# Substitutions in an antibody Fv against the rice argonaute 3 PAZ domain

The target was the PAZ domain of protein argonaute 3 from Oryza sativa subsp. japonica.

Target sequence: SVLDLVKTMKFMEYPLLEDQLKKLNNALKGLCVTVSHRKTEEKYTVKGLTDKPADQITFKDSKSGQTTKLIEYYKETYKKEIEHPMLPCLDLSKSKSKQNYVPIEFCNIPE

Starting Fv, numbered sequentially along each chain: VH: QVQLVQSGAEVKKPGSSVKVSCKASGYTFTSYGYSWVRQAPGQGLEYLGYINVSKDNTNYNDKFKGRVTITADKSTSTAYMELSSLRSEDTAVYYCARDSSKTGSHGMEVWGQGTMVTVSS VL: DVVMTQSPLSLPVTLGQPASISCRSSQSLLNQFGDDDLYWFQQRPGQSPRRLIYKNFLRASGVPDRFSGSGSGTDFTLKISRVEAEDVGVYYCMQDVQAPFTFGQGTKLEIK

Co-folded model of the target and the binder:
């Protein structure tokens, strides 16, 4: 998994230093990954890491105008607690208009 | 046991109003939103609006906006939908359904038993 | 408003055989988390609707695994791998990507 690669690089302490983020980004950028929390075989190209840790990523809900945390969405929708909330997410977006940020622990390198 | 229990059937004359209640039990009422949906006899489902109880905000389908009022009473764990200026085409079963108030997801996870409202002269 | 179009509107099925119901939306249902805001409901005769599938592929609690959702964006399918007698009823797709939330016309599933 991508998380296993991150563990090999020993980047599990919060918050990651700027140098650690650059090294991690360089190691992961361009990688082909799949996601484990959705029923899909779709493959994504890692565009990079998010600037913020998973627990600080928020989205504005256009229907209510309310801010929703990514980790709350995962808990409610997928019934999954994020085990590594202080790690950044992978940016798996395919276009500028469709953000797709996924916590590293749900990303796998296909065989 | 998570449950939504609605008020009983109503027969109304055109031009009057109806207020349907939806009492929640088995969970924290204020943690969720509540949508209202109706179904005319032999017809499909039609969204009326919702209330986000924790944020005290509402949304109405513009088709009904001038006639629909959705409220909640936190002390009794009850949501309400009032439809005014009733017409014969408002004859339908009215449902309440529980949504999420925190993620913007409205998925209508739990449904009440429905309240038949008949509008006739 | 997002228009939801189901097909077929009537679906007679032999007991034990698979069934598929199509739902198409007039615009993308993809939300900012990468999921489709698409839901499937079952309404058995004389009953309230019951949620089967949320976010296109997640089964609601207590829903048998013979029910599954597929598709993405604007084109979605509810599949029943082996139809049982208790599956008789009307099936609706719904979107909540934007208000007003809208339903398909319904698909009446019957055992022939």
């Amino acid at each position: 998994s991508v998380l296993d690669l991150v563990k090999t690089m020993k980047f599990m302490e919060y918050p990651l230093l700027e140098d650690q983020l650059k090294k991690l980004n360089n190691a992961l950028k361009g990688l082909c990954v799949t996601v484990s929390h959705r029923k899909t075989e779709e493959k994504y190209t890692v565009k990079g890491l998010t600037d913020k840790p998973a627990d600080q990523i928020t989205f504005k809900d256009s229907k209510s105008g309310q801010t929703t945390k990514l980790i709350e969405y995962y808990k409610e929708t997928y019934k999954k607690e994020i085990e590594h909330p202080m790690l950044p997410c992978l940016d798996l977006s395919k276009s500028k208009s469709k953000q797709n940020y996924v916590p590293i622990e749900f990303c796998n390198i296909p065989e | 046991q998570v449950q939504l229990v609605q008020s009983g059937a109503e027969v109304k004359k055109p031009g009057s109003s109806v207020k349907v209640s939806c009492k929640a039990s088995g969970y924290t009422f204020t943690s969720y939103g509540y949508s209202w949906v109706r179904q005319a006899p032999g017809q499909g489902l039609e969204y009326l609006g919702y209330i986000n109880v924790s944020k005290d905000n509402t949304n109405y389908n513009d088709k009904f906006k001038g006639r629909v009022t959705i409220t909640a009473d936190k002390s009794t764990s009850t949501a309400y939908m009032e439809l005014s200026s009733l017409r014969s085409e408002d004859t339908a079963v009215y449902y309440c359904a529980r949504d999420s108030s925190k993620t913007g997801s409205h998925g209508m996870e739990v449904w009440g038993q429905g309240t038949m409202v008949t509008v006739s002269s | 408003d997002v228009v939801m179009t189901q097909s077929p509107l009537s679906l007679p099925v032999t007991l034990g055989q698979p069934a598929s119901i199509s739902c198409r939306s007039s615009q993308s249902l993809l939300n900012q988390f990468g999921d489709d805001d698409l839901y499937w409901f079952q309404q058995r005769p004389g009953q309230s609707p019951r949620r089967l599938i949320y976010k296109n592929f997640l089964r609601a609690s207590g829903v048998p695994d013979r029910f599954s959702g597929s598709g993405s964006g604007t084109d979605f399918t509810l599949k029943i791998s082996r139809v049982e007698a208790e599956d008789v009823g009307v099936y609706y797709c719904m979107q909540d990507v934007q208000a007003p939330f809208t339903f398909g016309q319904g698909t009446k599933l019957e055992i022939k």

All structures and binding outcomes were predicted from modeled interfaces, not measured.

## 1. Heavy-chain S100Y+G104A

Heavy-chain Ser100 hydrogen-bonded to target Glu76, and Gly104 grazed target Asp61 and Lys63. S100Y+G104A left predicted binding essentially unchanged, so the starting design remained the running best. Tyr100 met target Ser64, Ala104 met target Tyr73, and heavy-chain Ser101 and His106 bonded to Glu76, perhaps compensating for the lost serine.

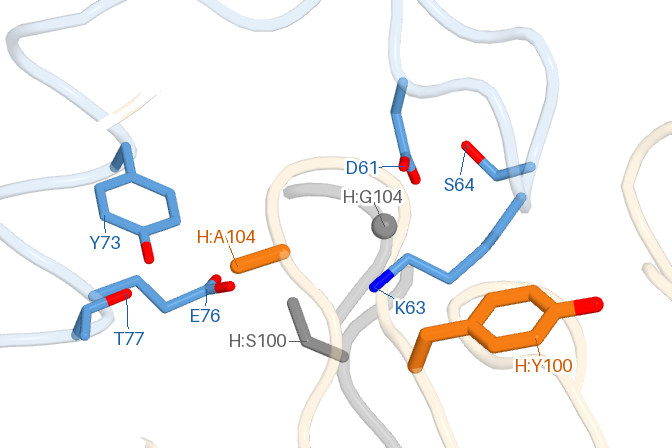
Heavy-chain S100Y+G104A, with old side chains gray, new ones orange, and target residues including Ser64, Tyr73 and Glu76 blue. The close-ups each come from a single predicted structure, whose polar contacts are dashed; the text goes by what most predictions agree on, which may be fewer bonds.

## 2. Light-chain D36Y

Light-chain Asp36 had no lasting contact with the target. D36Y scored about level with the running best. The tyrosine found no partner either, which probably explains why such a different side chain mattered so little.

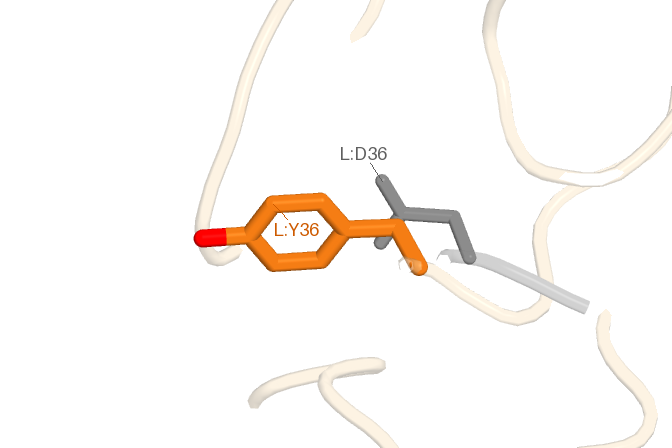
Light-chain D36Y, with no target residue near enough to draw.

## 3. Heavy-chain N57Y+T103N

Heavy-chain Asn57 brushed target Ser64, while Thr103 lay against target Thr68, Glu72, Tyr73 and Glu76, hydrogen-bonding to the last. With N57Y+T103N, computed binding held steady. Tyr57 only skimmed target Ser62 and Lys63. Asn103 kept the glutamate contacts but lost Thr68 and Tyr73, possibly offset by new CDR-H2 contacts with target Ser64 and Gly65.

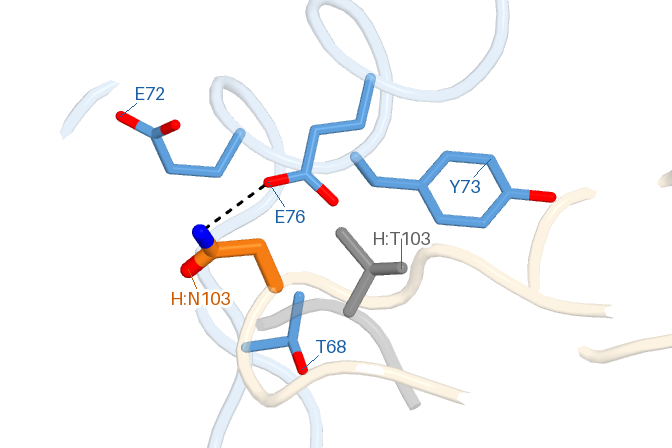
Heavy-chain T103N beside target Thr68, Glu72, Tyr73 and Glu76.

## 4. Heavy-chain T103N

T103N alone replaced the same threonine, which spanned target Thr68 and the adjoining helix. Predicted binding was unchanged. Asn103 rested on target Glu72 and Glu76 without a hydrogen bond, but heavy-chain Ser101 supplied one to Glu76, suggesting that neighbors could share this role.

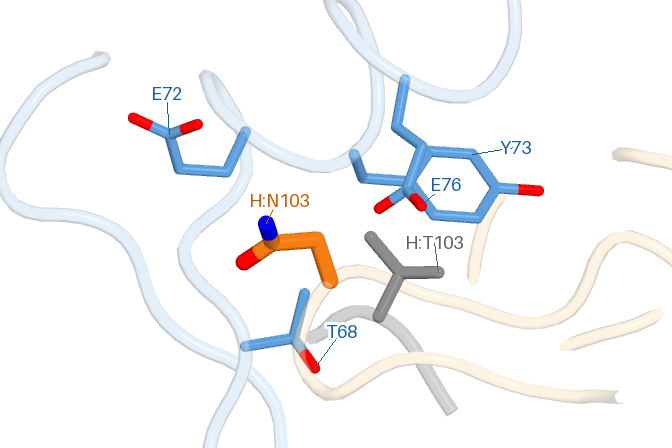
Heavy-chain T103N with target Thr68, Glu72, Tyr73 and Glu76.

## 5. Light-chain L58Q

Light-chain Leu58 sat against target Thr77 and Tyr78. The L58Q mutant was expected to bind about as well as the running best. The polar glutamine made only glancing contacts, so the leucine's packing appeared dispensable.

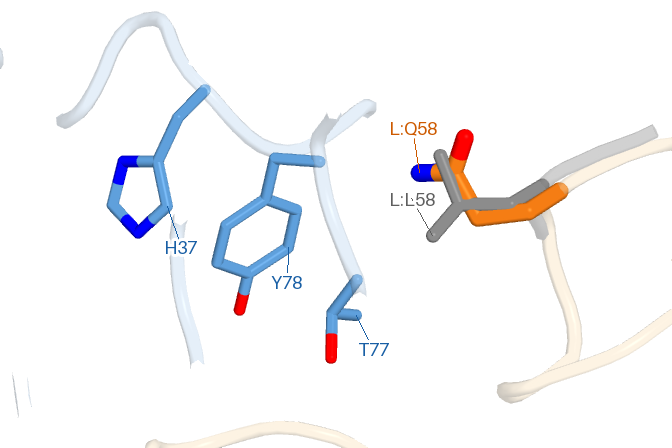
Light-chain L58Q near target His37, Thr77 and Tyr78.

## 6. Heavy-chain T103L + light-chain F33L

Heavy-chain Thr103 contacted target Thr68, Glu72, Tyr73 and Glu76. Light-chain Phe33 lay against target Phe59 and Tyr73, its backbone bonded to target Arg38. Changing both to leucine hardly moved computed binding. Leu103 retained packing against the glutamates, and Leu33 reproduced the phenylalanine's contacts, suggesting that an aliphatic side chain could also cover this aromatic patch.

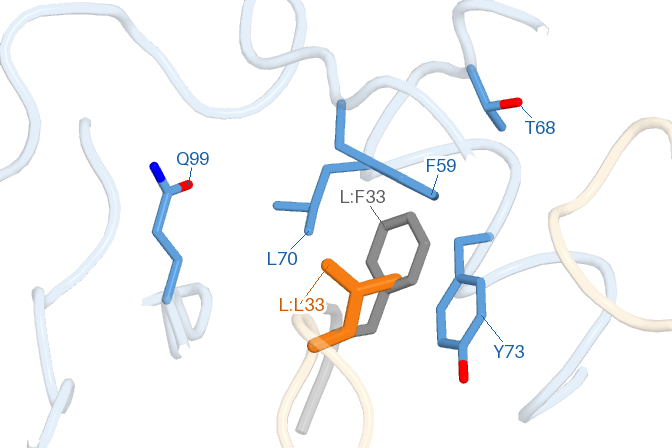
Light-chain F33L among target residues including Phe59, Leu70 and Tyr73.

## 7. Heavy-chain N57F

N57F replaced the heavy-chain asparagine that just reached target Ser64. Predicted binding was improved, and this mutant became the running best. Phe57 lay across target Lys63, Ser64 and Gly65. Heavy-chain Tyr50 gained contact with Ser64 and heavy-chain Asn59 bonded to the Lys63 backbone, although light-chain Asp96 lost its salt bridge to that lysine.

The ring probably gave this target turn a broad surface to rest on. Tyrosine had not settled there in mutant 3, so aromatic character alone seemed insufficient.

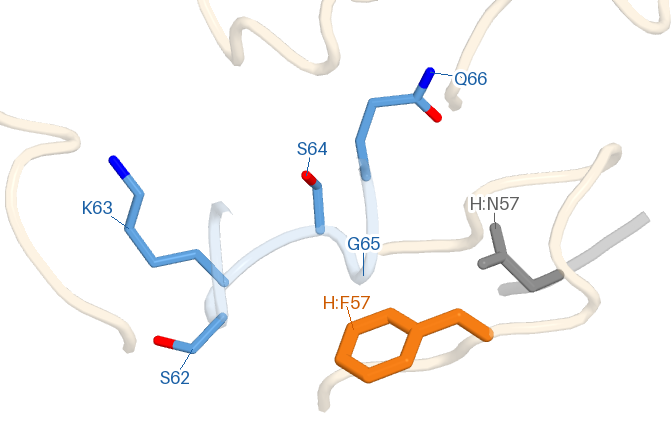
Heavy-chain N57F beside target Ser62 through Gln66.

## 8. Heavy-chain Y50W

Heavy-chain Tyr50 now leaned on target Ser64. Y50W made no appreciable difference to predicted binding. The larger ring also reached target Lys63, but heavy-chain Phe57 lost that contact and heavy-chain Asn52 lost hydrogen bonds to target Ser64 and Gln66. Gains and losses may have canceled.

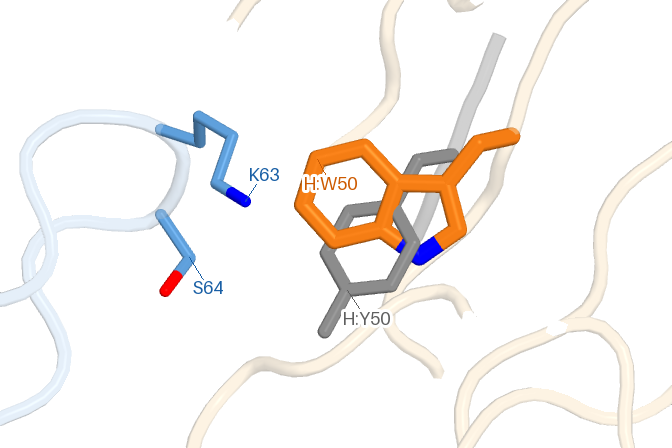
Heavy-chain Y50W with target Lys63 and Ser64.

## 9. Light-chain A99D

Light-chain Ala99 was in marginal contact with target Lys63. With A99D, computed binding went down. Despite its complementary charge, Asp99 formed no salt bridge, and heavy-chain Tyr50 and Asn52 lost their hold on target Ser64. A carboxylate that sheds water without finding a partner is costly, which may have contributed.

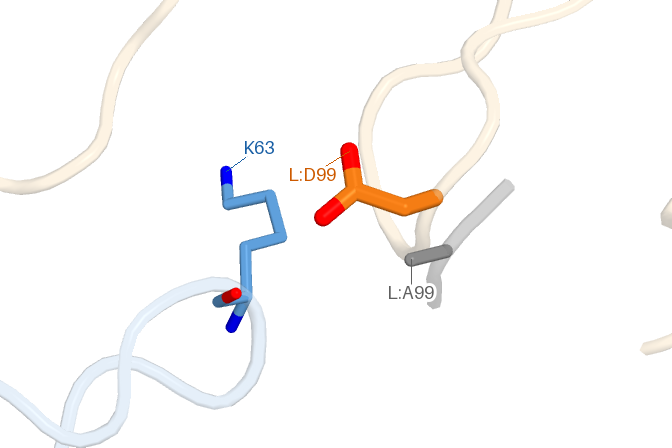
Light-chain A99D near target Lys63.

## 10. Light-chain D96G

Light-chain Asp96 still hydrogen-bonded to target Lys63 through its backbone. D96G scored slightly above the running best and was carried forward with heavy-chain N57F. Gly96 only grazed the lysine, while light-chain Phe33 and Asp35 gained packing on target Thr68 and Tyr73, respectively. Removing a charge that had lost its salt bridge may have let nearby loops settle.

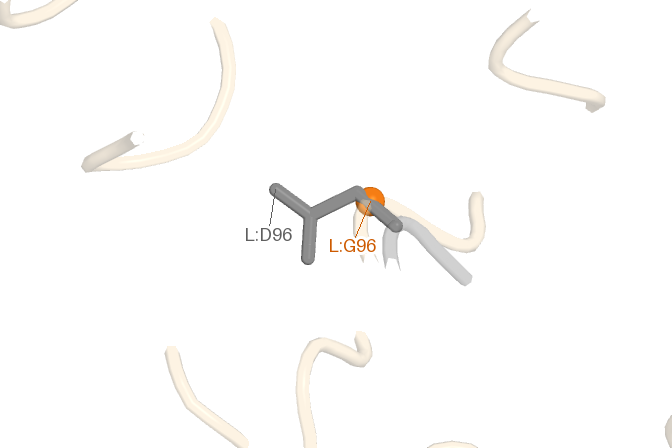
Light-chain D96G, with no target residue within drawing range.

## 11. Heavy-chain K102P

The backbone of heavy-chain Lys102 hydrogen-bonded to target Thr68. K102P was expected to be a weaker binder. Pro102 lost that bond and merely brushed target Ser64 and Gln66, while CDR-H2 contacts rearranged. Proline lacks an amide hydrogen and restricts backbone shape, and either property could have disturbed the loop.

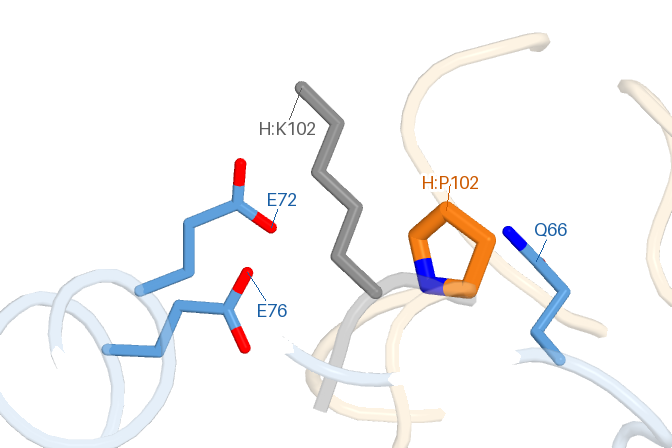
Heavy-chain K102P with target Gln66, Glu72 and Glu76.

## 12. Heavy-chain K55N

Heavy-chain Lys55 lightly touched target Gly65 and Gln66. Predicted binding was unchanged by K55N, and the running best stayed. Asn55 bonded to the backbone of target Ser64 and Gly65, while heavy-chain Ser54 replaced Asn52 as a partner for Gln66. The new hydrogen bonds may only have repaid the cost of displacing water.

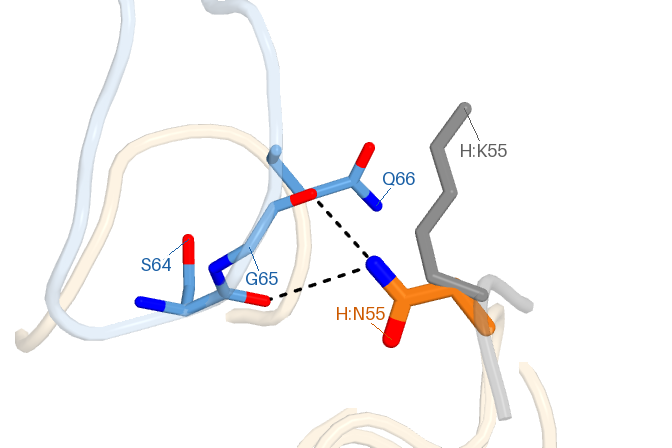
Heavy-chain K55N beside target Ser64, Gly65 and Gln66.

## 13. Heavy-chain F57N+H106F

Heavy-chain Phe57 covered target Lys63 through Gly65, whereas heavy-chain His106 had no persistent contact. F57N+H106F scored far below the running best. Asn57 and Phe106 scarcely reached the target, and heavy-chain Tyr50 and Asn52 lost contacts with the turn. Given mutant 7, losing the ring at position 57 probably contributed, but H106F was never tested alone.

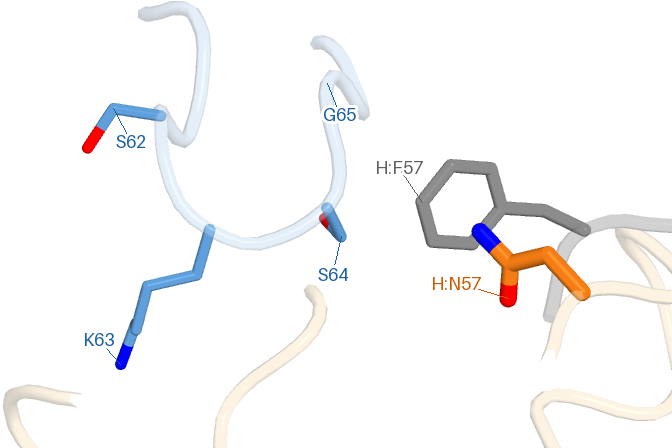
Heavy-chain F57N beside target Ser62 through Gly65.

## 14. Light-chain F33N

Light-chain Phe33 nestled against target Phe59, Thr68 and Tyr73, with a backbone bond to target Arg38. Predicted binding was weaker with F33N. Asn33 kept all but the Thr68 contact and added a backbone bond to target Gln99, yet light-chain Asn31, Gln32 and Asp35 lost contacts with the aromatic patch. Since leucine had been tolerated in mutant 6, this site probably preferred a hydrophobic side chain.

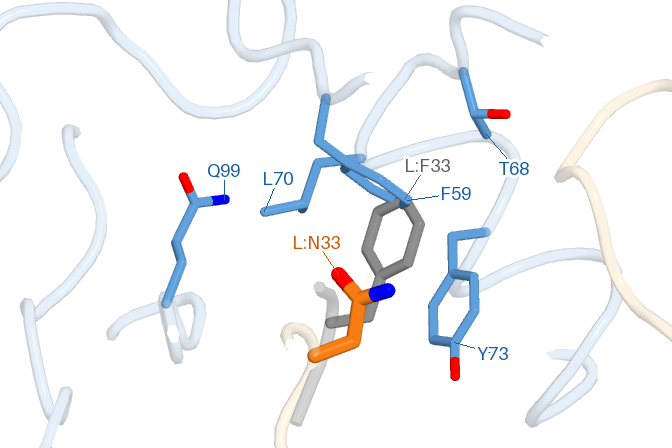
Light-chain F33N among target residues including Phe59, Tyr73 and Gln99.

## 15. Heavy-chain K55N+S105T

Heavy-chain Lys55 skimmed target Gly65 and Gln66, and heavy-chain Ser105 had no stable target partner. With K55N+S105T, computed binding went up slightly, making this the running best. Asn55 bonded to the target Gly65 backbone, heavy-chain Ser54 bonded to target Gln66, and heavy-chain His106 met target Thr77. K55N alone had been neutral, so S105T or the pairing apparently mattered. Thr105 made no lasting contact that would explain how.

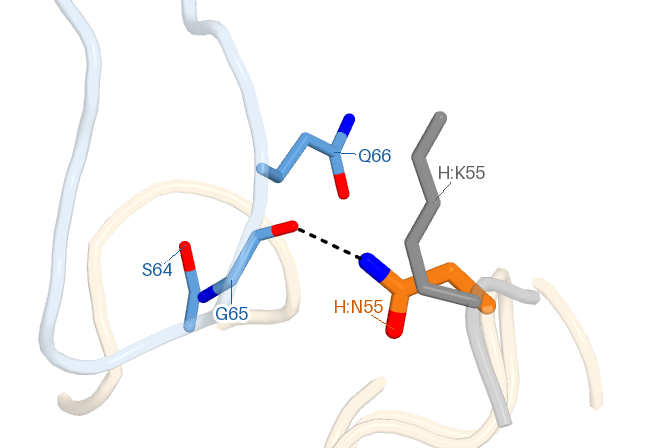
Heavy-chain K55N with target Ser64, Gly65 and Gln66.

## 16. Heavy-chain H106R + light-chain F33E

Heavy-chain His106 rested on target Glu76 and Thr77, while light-chain Phe33 covered target Phe59 and Tyr73 and bonded through its backbone to target Arg38. H106R+F33E sharply reduced predicted binding. The complex could not be modeled reliably, leaving the new contacts unknown. A charge on the aromatic patch was a plausible cause, but the arginine could also have been responsible.

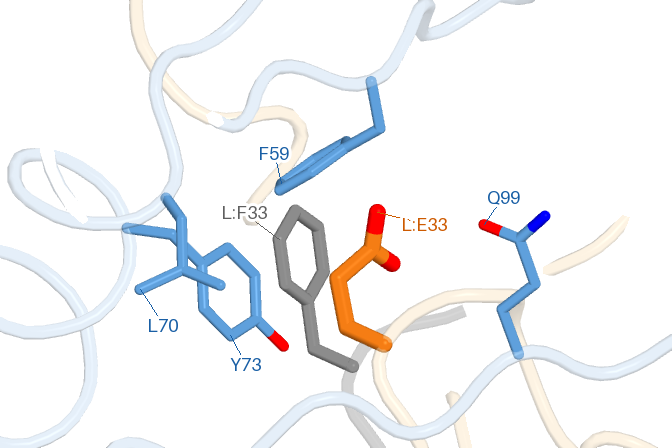
Light-chain F33E with target Phe59, Leu70, Tyr73 and Gln99.

## The final design

The overall best was mutant 15, carrying heavy-chain K55N+N57F+S105T and light-chain D96G. Its predicted binding was far stronger than the starting design's, and its interface was modeled with moderate confidence.

Final sequence: VH: QVQLVQSGAEVKKPGSSVKVSCKASGYTFTSYGYSWVRQAPGQGLEYLGYINVSNDFTNYNDKFKGRVTITADKSTSTAYMELSSLRSEDTAVYYCARDSSKTGTHGMEVWGQGTMVTVSS VL: DVVMTQSPLSLPVTLGQPASISCRSSQSLLNQFGDDDLYWFQQRPGQSPRRLIYKNFLRASGVPDRFSGSGSGTDFTLKISRVEAEDVGVYYCMQGVQAPFTFGQGTKLEIK

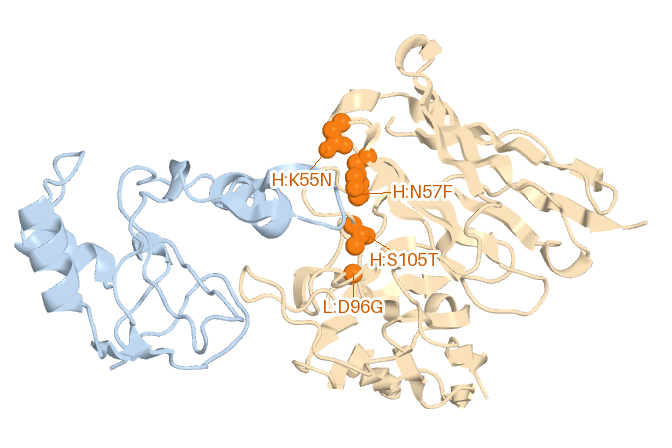
The final complex, with the target pale blue, the binder pale orange and side chains that differ from the start as orange spheres.

## What the predictions favored

At the target's Lys63 to Gln66 turn, the predictions favored phenylalanine at heavy-chain position 57, surrounded by small hydrogen-bonding side chains at heavy-chain positions 52, 54, 55 and 59. With that ring present, glycine was slightly preferred to aspartate at light-chain position 96. Heavy-chain Thr105 was modestly favored alongside Asn55.

The target's Phe59 and Tyr73 patch suited a hydrophobic residue at light-chain position 33. Nearby, light-chain Asp35 paired with target Arg38, and light-chain Tyr54 and Lys55 lay against the target helix, though none of these was varied. Heavy-chain position 103 and light-chain position 58 tolerated the substitutions tried.

The predictions disfavored a polar residue at light-chain position 33, aspartate at light-chain position 99 and proline at heavy-chain position 102. The largest computed losses came when heavy-chain Phe57 or light-chain Phe33 was replaced together with heavy-chain His106.